Designing a minibinder for a bacterial DUF2795 protein

A lone tyrosine sits in a loop at the binding site of our target, a bacterial DUF2795 domain-containing protein. The site also offers a proline, a valine, small hydroxyl-bearing side chains and lysines.

Target sequence: MAQQQRHPAPGPRTPNPVQVQKYLGGIDYPAGKEDIVKRAHAEGADKTVMDALERIPDQEYSSPTAVSKALGQLH

Starting binder, 87 residues: SFAEIMRLMDEIDAQIIDRPDDMSIAEKERALADAKRTLAELRDALAEYRRQYGDAPELEYIFRFDQNAVAKFRRELEAEKARVAAQ

The predicted pose of the binder on its target:
């Protein structure tokens, strides 16, 4: 039986999508991918988080929920 | 559960953030009422999650965003109603 985790863990290349939000506070939504990536970098996100954010679709995101969903859908 | 929390958050997005552009005032009032109900369910689900798993500041951030989105939607709807009433 798989070990229960606090949040679903999408895989080793994908951080916990909700926990990424700690680097994204203060974004004015709707926000583009560039703004999201810049904010995470400014807040000190590590390489794993930055690599995942660089992989989300290049589109406008209407909410933090939309960003977390995009992160959770990465392969 | 985490999945239930994410479903409720997605529901609020659909109700008032990613909603159709052509909604009537009556439809917007219904969406606002639905969003307030969903927000209350989300608050309760998050409280239960915190009891089971401890503090989740990441989820609290999204909850506060949703609270603010509902409040903004309400203010914009009231402004629209006032403009229509002035015509």

All structures and outcomes here come from computing and comparing models, not from measurement. The binder faces the target with helices 1 and 3. Each round makes swaps in the parent sequence, the best binder so far, and is judged against it.

1. Problem: What does D10Y+F65M do to binding strength? Solution: Predicted strength decreases sharply. In the parent, Asp10 on helix 1 forms a salt bridge with target Lys69, while Phe65 on helix 3 rests against target Tyr29, Ser63 and Pro64. The variant gives up both a charge and that ring and cannot be placed reliably, so either swap could be responsible.

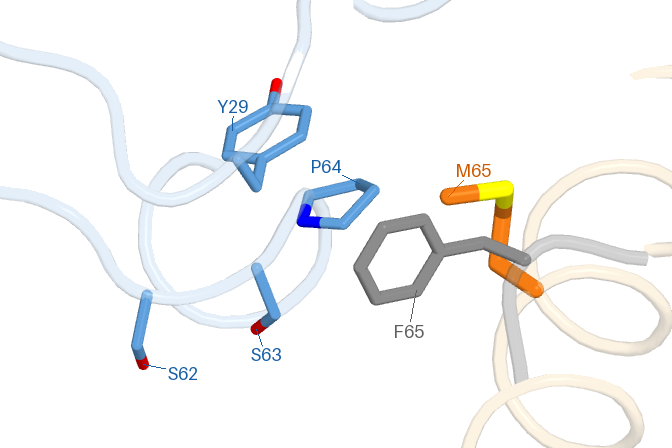
F65M is shown beside target Tyr29, Ser63 and Pro64, with the old side chain gray, the new one orange and target residues blue. In every panel, a dashed line is a polar contact in that particular model; the description keeps to bonds found in a majority of the models.

2. Problem: Does I17M+Y49I strengthen or weaken the complex? Solution: It weakens the modelled complex. Ile17 on helix 1 originally meets target Ser62, and Tyr49 on helix 2 meets target Arg6. A more flexible chain at one position or a lost ring at the other may matter, but the new arrangement is too uncertain to tell.

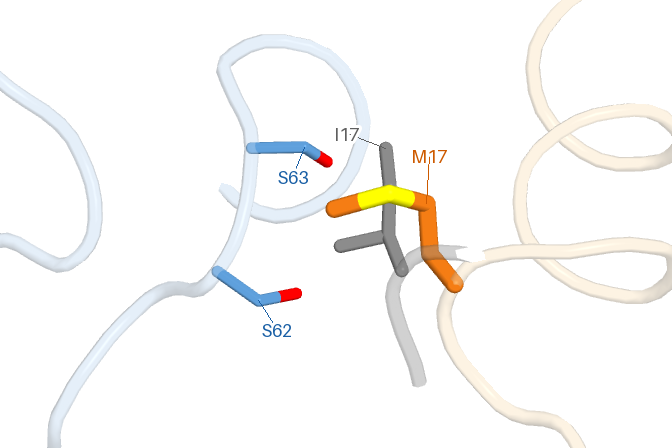
I17M is shown with target Ser62 and Ser63.

3. Problem: If the binder carries F65R, does binding get stronger? Solution: No, it is predicted to weaken greatly, and no dependable binding mode emerges. Arginine puts a charge where the phenyl ring meets target Tyr29 and Pro64, a surface that probably offers little compensation for stripping away its water.

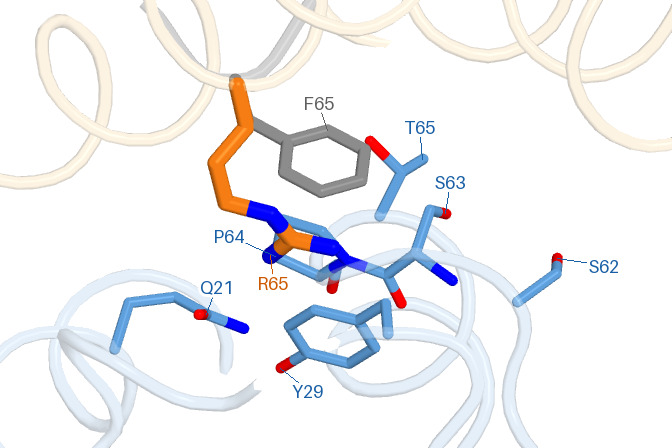
F65R is laid onto the parent's pose near target Tyr29, Ser63 and Pro64.

4. Problem: Does binding rise after I62E+F65Q? Solution: No, computed binding falls steeply. The parent's Ile62 lies against target Gln21 and Pro64, one helical turn from Phe65. Making both binder residues polar plausibly dismantles a shared hydrophobic patch, though the variant's contacts are unresolved.

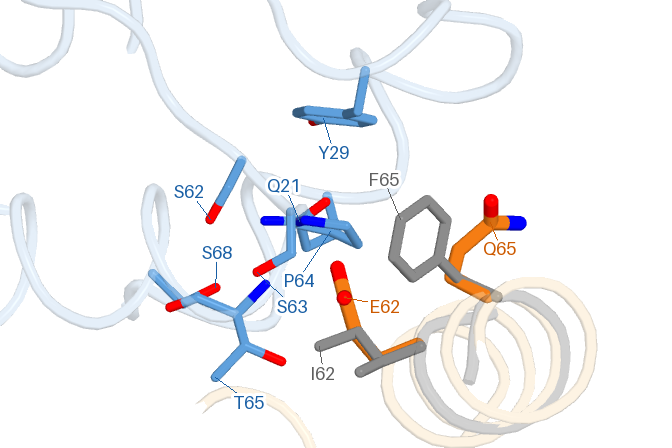
I62E+F65Q is laid onto the parent's pose near target Gln21, Tyr29 and Pro64.

5. Problem: Would D13E+I62V hurt how the binder sticks? Solution: Yes, it is predicted to hurt badly. Asp13 on helix 1 hydrogen-bonds to target Ser63 and touches target Thr65. Glutamate may overreach that bond, or valine may fall short of Ile62's partners. Both swaps look conservative, yet together they leave no convincing complex.

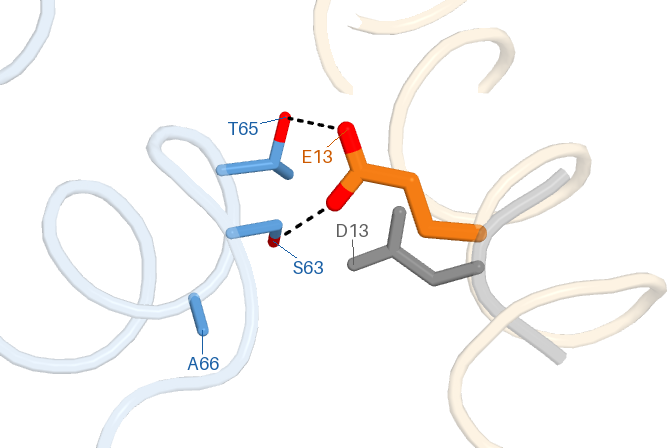
D13E is shown with target Ser63, Thr65 and Ala66.

6. Problem: What is the impact of M9E on binding strength? Solution: Predicted strength drops a long way. Met9 on helix 1 only grazes target Thr65, so its contacts hardly explain why the variant has no settled position. Perhaps a carboxylate is costly to bury beside the binder's own Asp10 and Asp13.

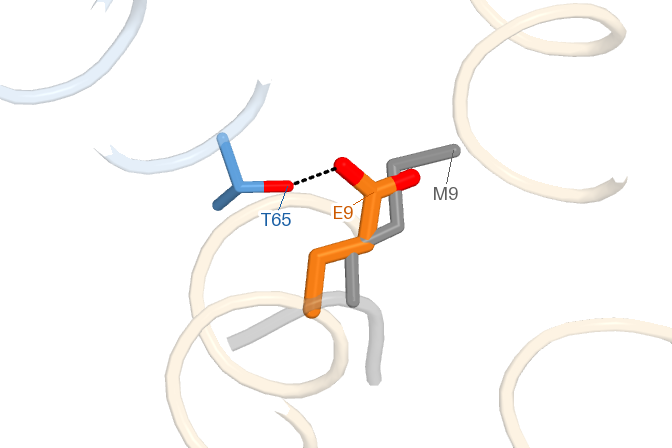
M9E is shown with target Thr65.

7. Problem: Does F65I strengthen or weaken the complex? Solution: It greatly weakens the predicted complex, leaving its geometry uncertain. Isoleucine is hydrophobic, so greasiness alone seems insufficient. Its short, branched chain probably cannot cover target Tyr29, Ser63 and Pro64 as a flat ring does.

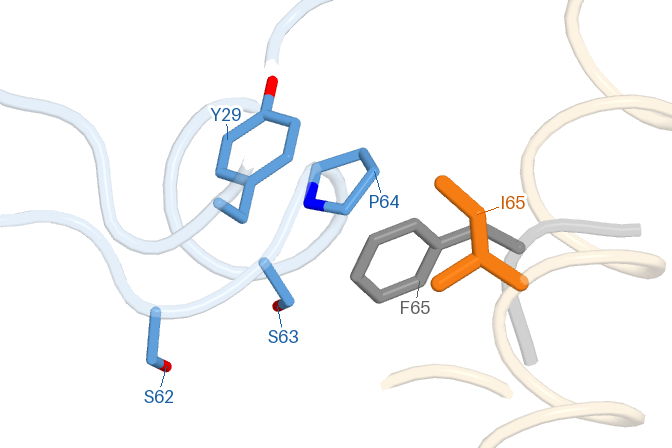
F65I is shown with target Tyr29, Ser63 and Pro64.

8. Problem: With F65M alone, would binding get stronger? Solution: No, it is expected to become far weaker, again without a reliable placement. This swap is therefore damaging even without round 1's D10Y. Methionine has reach but no aromatic face, which suggests that target Tyr29 and Pro64 favor the ring itself.

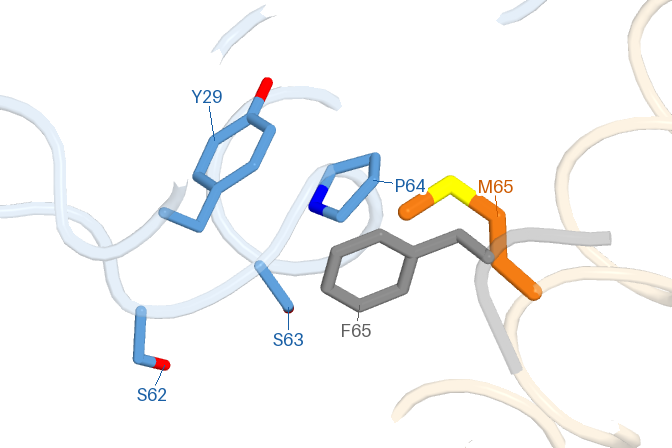
F65M is shown with target Tyr29, Ser62, Ser63 and Pro64.

9. Problem: Does binding rise after D10S+I17L? Solution: No, predicted binding stays about flat, and the parent sequence is retained. Ser10 loses the salt bridge to target Lys69, and Leu17 only brushes target Ser62 and Ser63. Meanwhile the binder's Met9 settles against target Thr65, which may offset those losses.

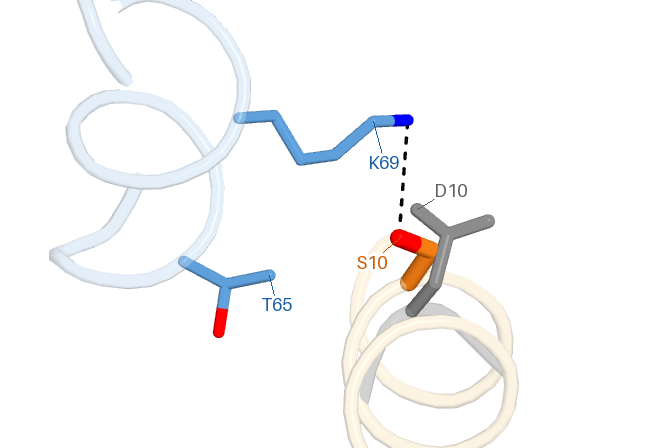
D10S is shown with target Thr65 and Lys69.

10. Problem: Would E58L+L59E hurt the binder's grip? Solution: Yes, it is predicted to hurt. On helix 3, Leu58 keeps the contact with target Val18 but loses target Gln19. Glu59 leaves target Val18 to hydrogen-bond with target His7, and Ile62 parts from target Gln21. The binder gains an Asp55 salt bridge to target Arg6 and Met9 packing against target Thr65, apparently too little to repay the lost contacts.

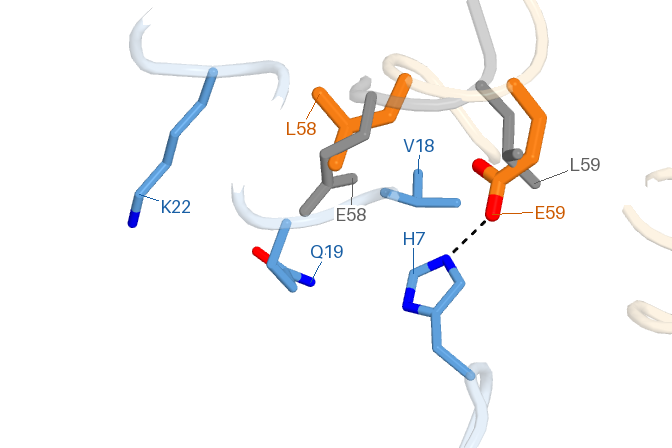
E58L+L59E is shown with target His7, Val18 and Gln19.

11. Problem: How does M6D+I62E affect binding strength? Solution: Computed strength decreases severely, with no trustworthy docking. Met6 on helix 1 normally covers target Val18, and Ile62 reaches target Gln21 and Pro64. Acids probably suit these packing roles poorly, although neither swap is tested alone.

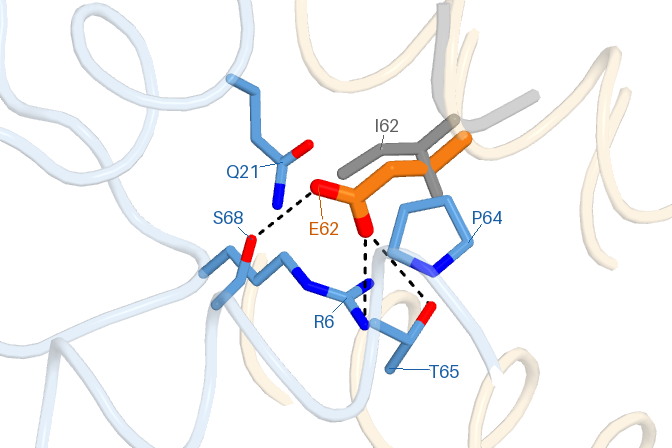
I62E is shown with target Gln21, Pro64 and Thr65.

12. Problem: Does M9H strengthen or weaken the complex? Solution: It weakens the modelled complex greatly. The faint original contact with target Thr65 explains little, and the new contacts cannot be assigned. Taken with M9E, the result hints that position 9 dislikes polar groups.

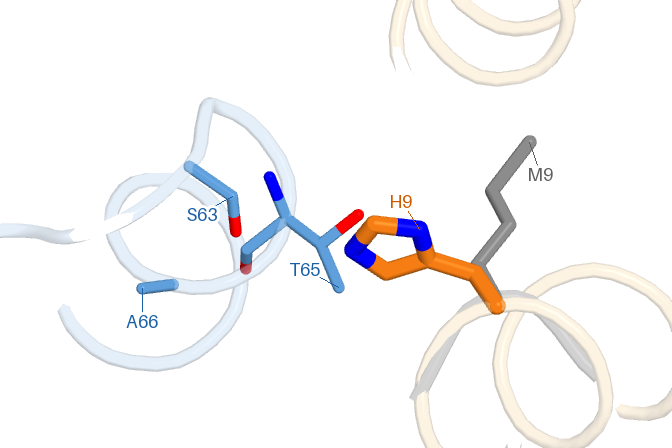
M9H is laid onto the parent's pose near target Ser63, Thr65 and Ala66.

13. Problem: If the binder carries M9F+E11L, does binding get stronger? Solution: Yes, it is predicted to strengthen, and both swaps enter the parent sequence. Phe9 presses against target Thr65, which methionine only skims, plausibly covering its methyl group. Position 11, also on helix 1, has no lasting target contact before or after, and Ile62 loses touch with target Pro64. Phe9 is the tempting explanation, but Leu11 may contribute indirectly.

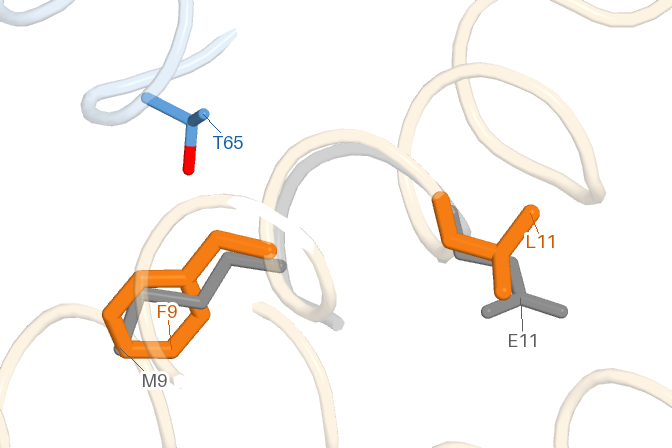
M9F+E11L is shown with target Thr65.

14. Problem: Does binding rise after R19P+A56S? Solution: Yes, predicted binding rises, and both swaps are carried forward. Neither new loop residue holds onto the target, and Ala56's light touch on target Arg6 disappears. Glu58 gains target Gln21 and Lys22, while Asp18 loses its hydrogen bond to target Ser62, and Tyr49 and Tyr53 leave target Arg6. The altered loops may reseat the helices, but the contacts do not settle the cause.

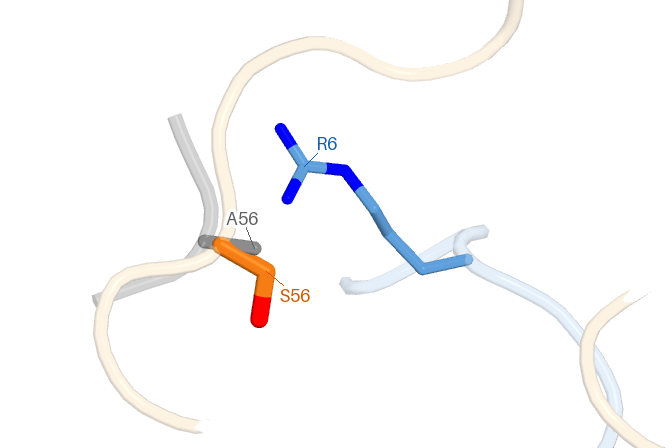
A56S is shown with target Arg6.

15. Problem: Would D10S+Y61F hurt how the binder sticks? Solution: Yes, it is expected to hurt. Ser10 again forfeits the salt bridge to target Lys69, while Phe61 on helix 3 keeps tyrosine's contact with target Pro64. The bridge is a reasonable suspect, but round 9 tolerates its loss, so the missing hydroxyl or the changed background may matter.

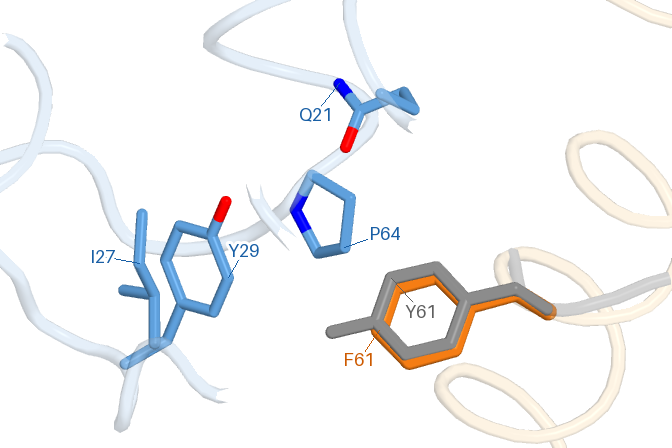
Y61F is shown with target Gln21, Tyr29 and Pro64.

16. Problem: What does Y61V+F65R do to binding strength? Solution: Predicted strength plunges, and no clear complex emerges. Both binder rings that meet target Pro64 are removed. Because F65R is already damaging alone, we learn little about Val61.

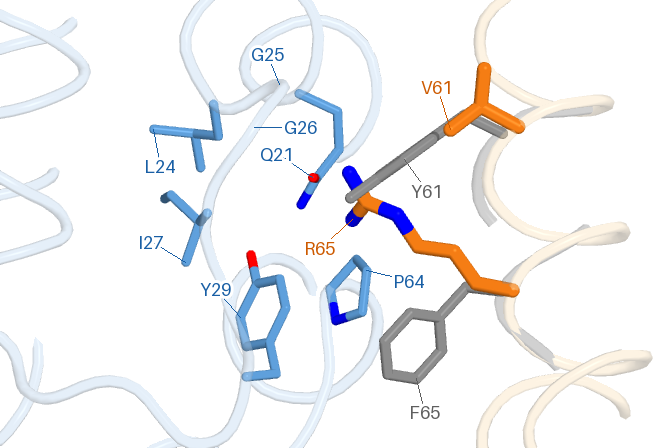
Y61V+F65R is laid onto the parent's pose near target Gly25, Tyr29 and Pro64.

17. Problem: Does F2V strengthen or weaken the complex? Solution: It strengthens the predicted complex and joins the parent sequence. Phe2, at the start of helix 1, leans on target Val18, whereas valine scarcely reaches it. Less contact does not explain a gain, though a smaller side chain might let neighbors fit better.

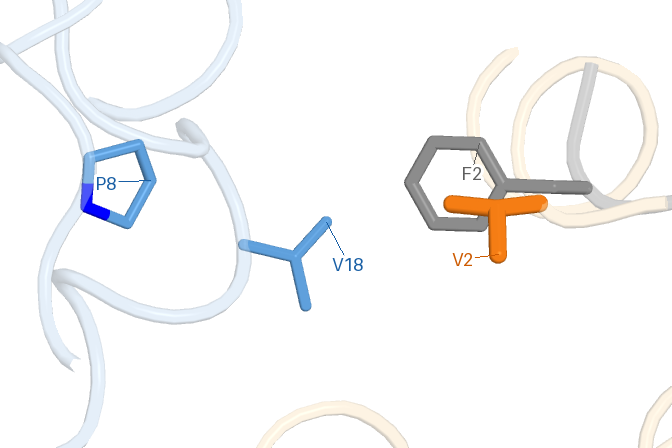
F2V is shown with target Pro8 and Val18.

18. Problem: With F9R+I62T, would binding get stronger? Solution: No, it is predicted to weaken drastically, with no credible placement. Phe9 against target Thr65 becomes charged, and Ile62 against target Gln21 becomes smaller and polar. Either could spoil the packing, in keeping with the other polar variants at these positions.

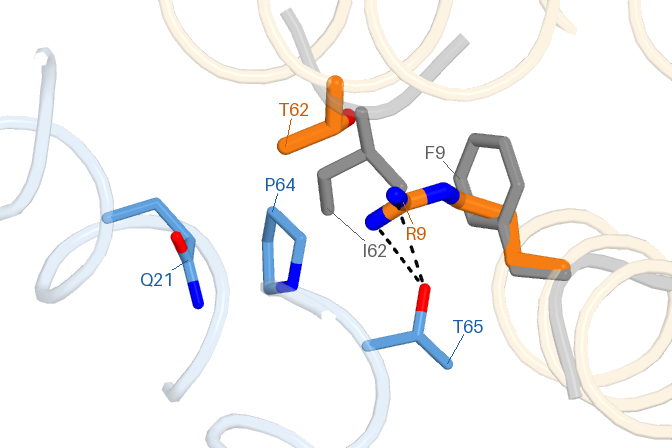
F9R+I62T is shown with target Gln21, Pro64 and Thr65.

The best design comes from round 17 and carries F2V+M9F+E11L+R19P+A56S. Its interface is confidently modelled, and its predicted binding is far better than the starting binder's.

Final sequence: SVAEIMRLFDLIDAQIIDPPDDMSIAEKERALADAKRTLAELRDALAEYRRQYGDSPELEYIFRFDQNAVAKFRRELEAEKARVAAQ

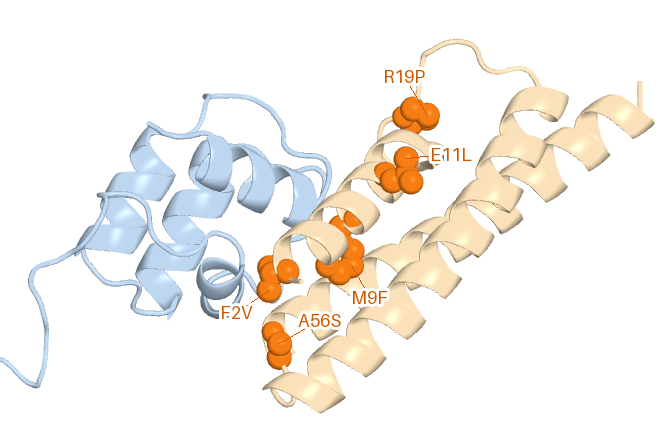
The final complex shows the target in pale blue and the binder in pale orange, with side chains that differ from the start as orange spheres.

What does this target want from a binder? Most clearly, the predictions favor phenylalanine at position 65, against target Tyr29, Ser63 and Pro64. Beside it they favor keeping Tyr61 on target Pro64 and Ile62 on target Gln21. Hydrophobic Met6 and Leu59 cover target Val18, while the long Glu58 spans target Val18, Gln19, Gln21 and Lys22. Evidence for these supporting positions comes only from paired swaps.

Along helix 1, the favored design has a modest valine at position 2, a nonpolar ring at 9 against target Thr65, and Ile17 against target Ser62 and Ser63. Short acids supply the polar links, Asp10 to target Lys69 and Asp13 to target Ser63. The predictions argue against non-aromatic replacements at 65, polar or charged groups at 9 and, less certainly, polar groups at 6, 59 and 62.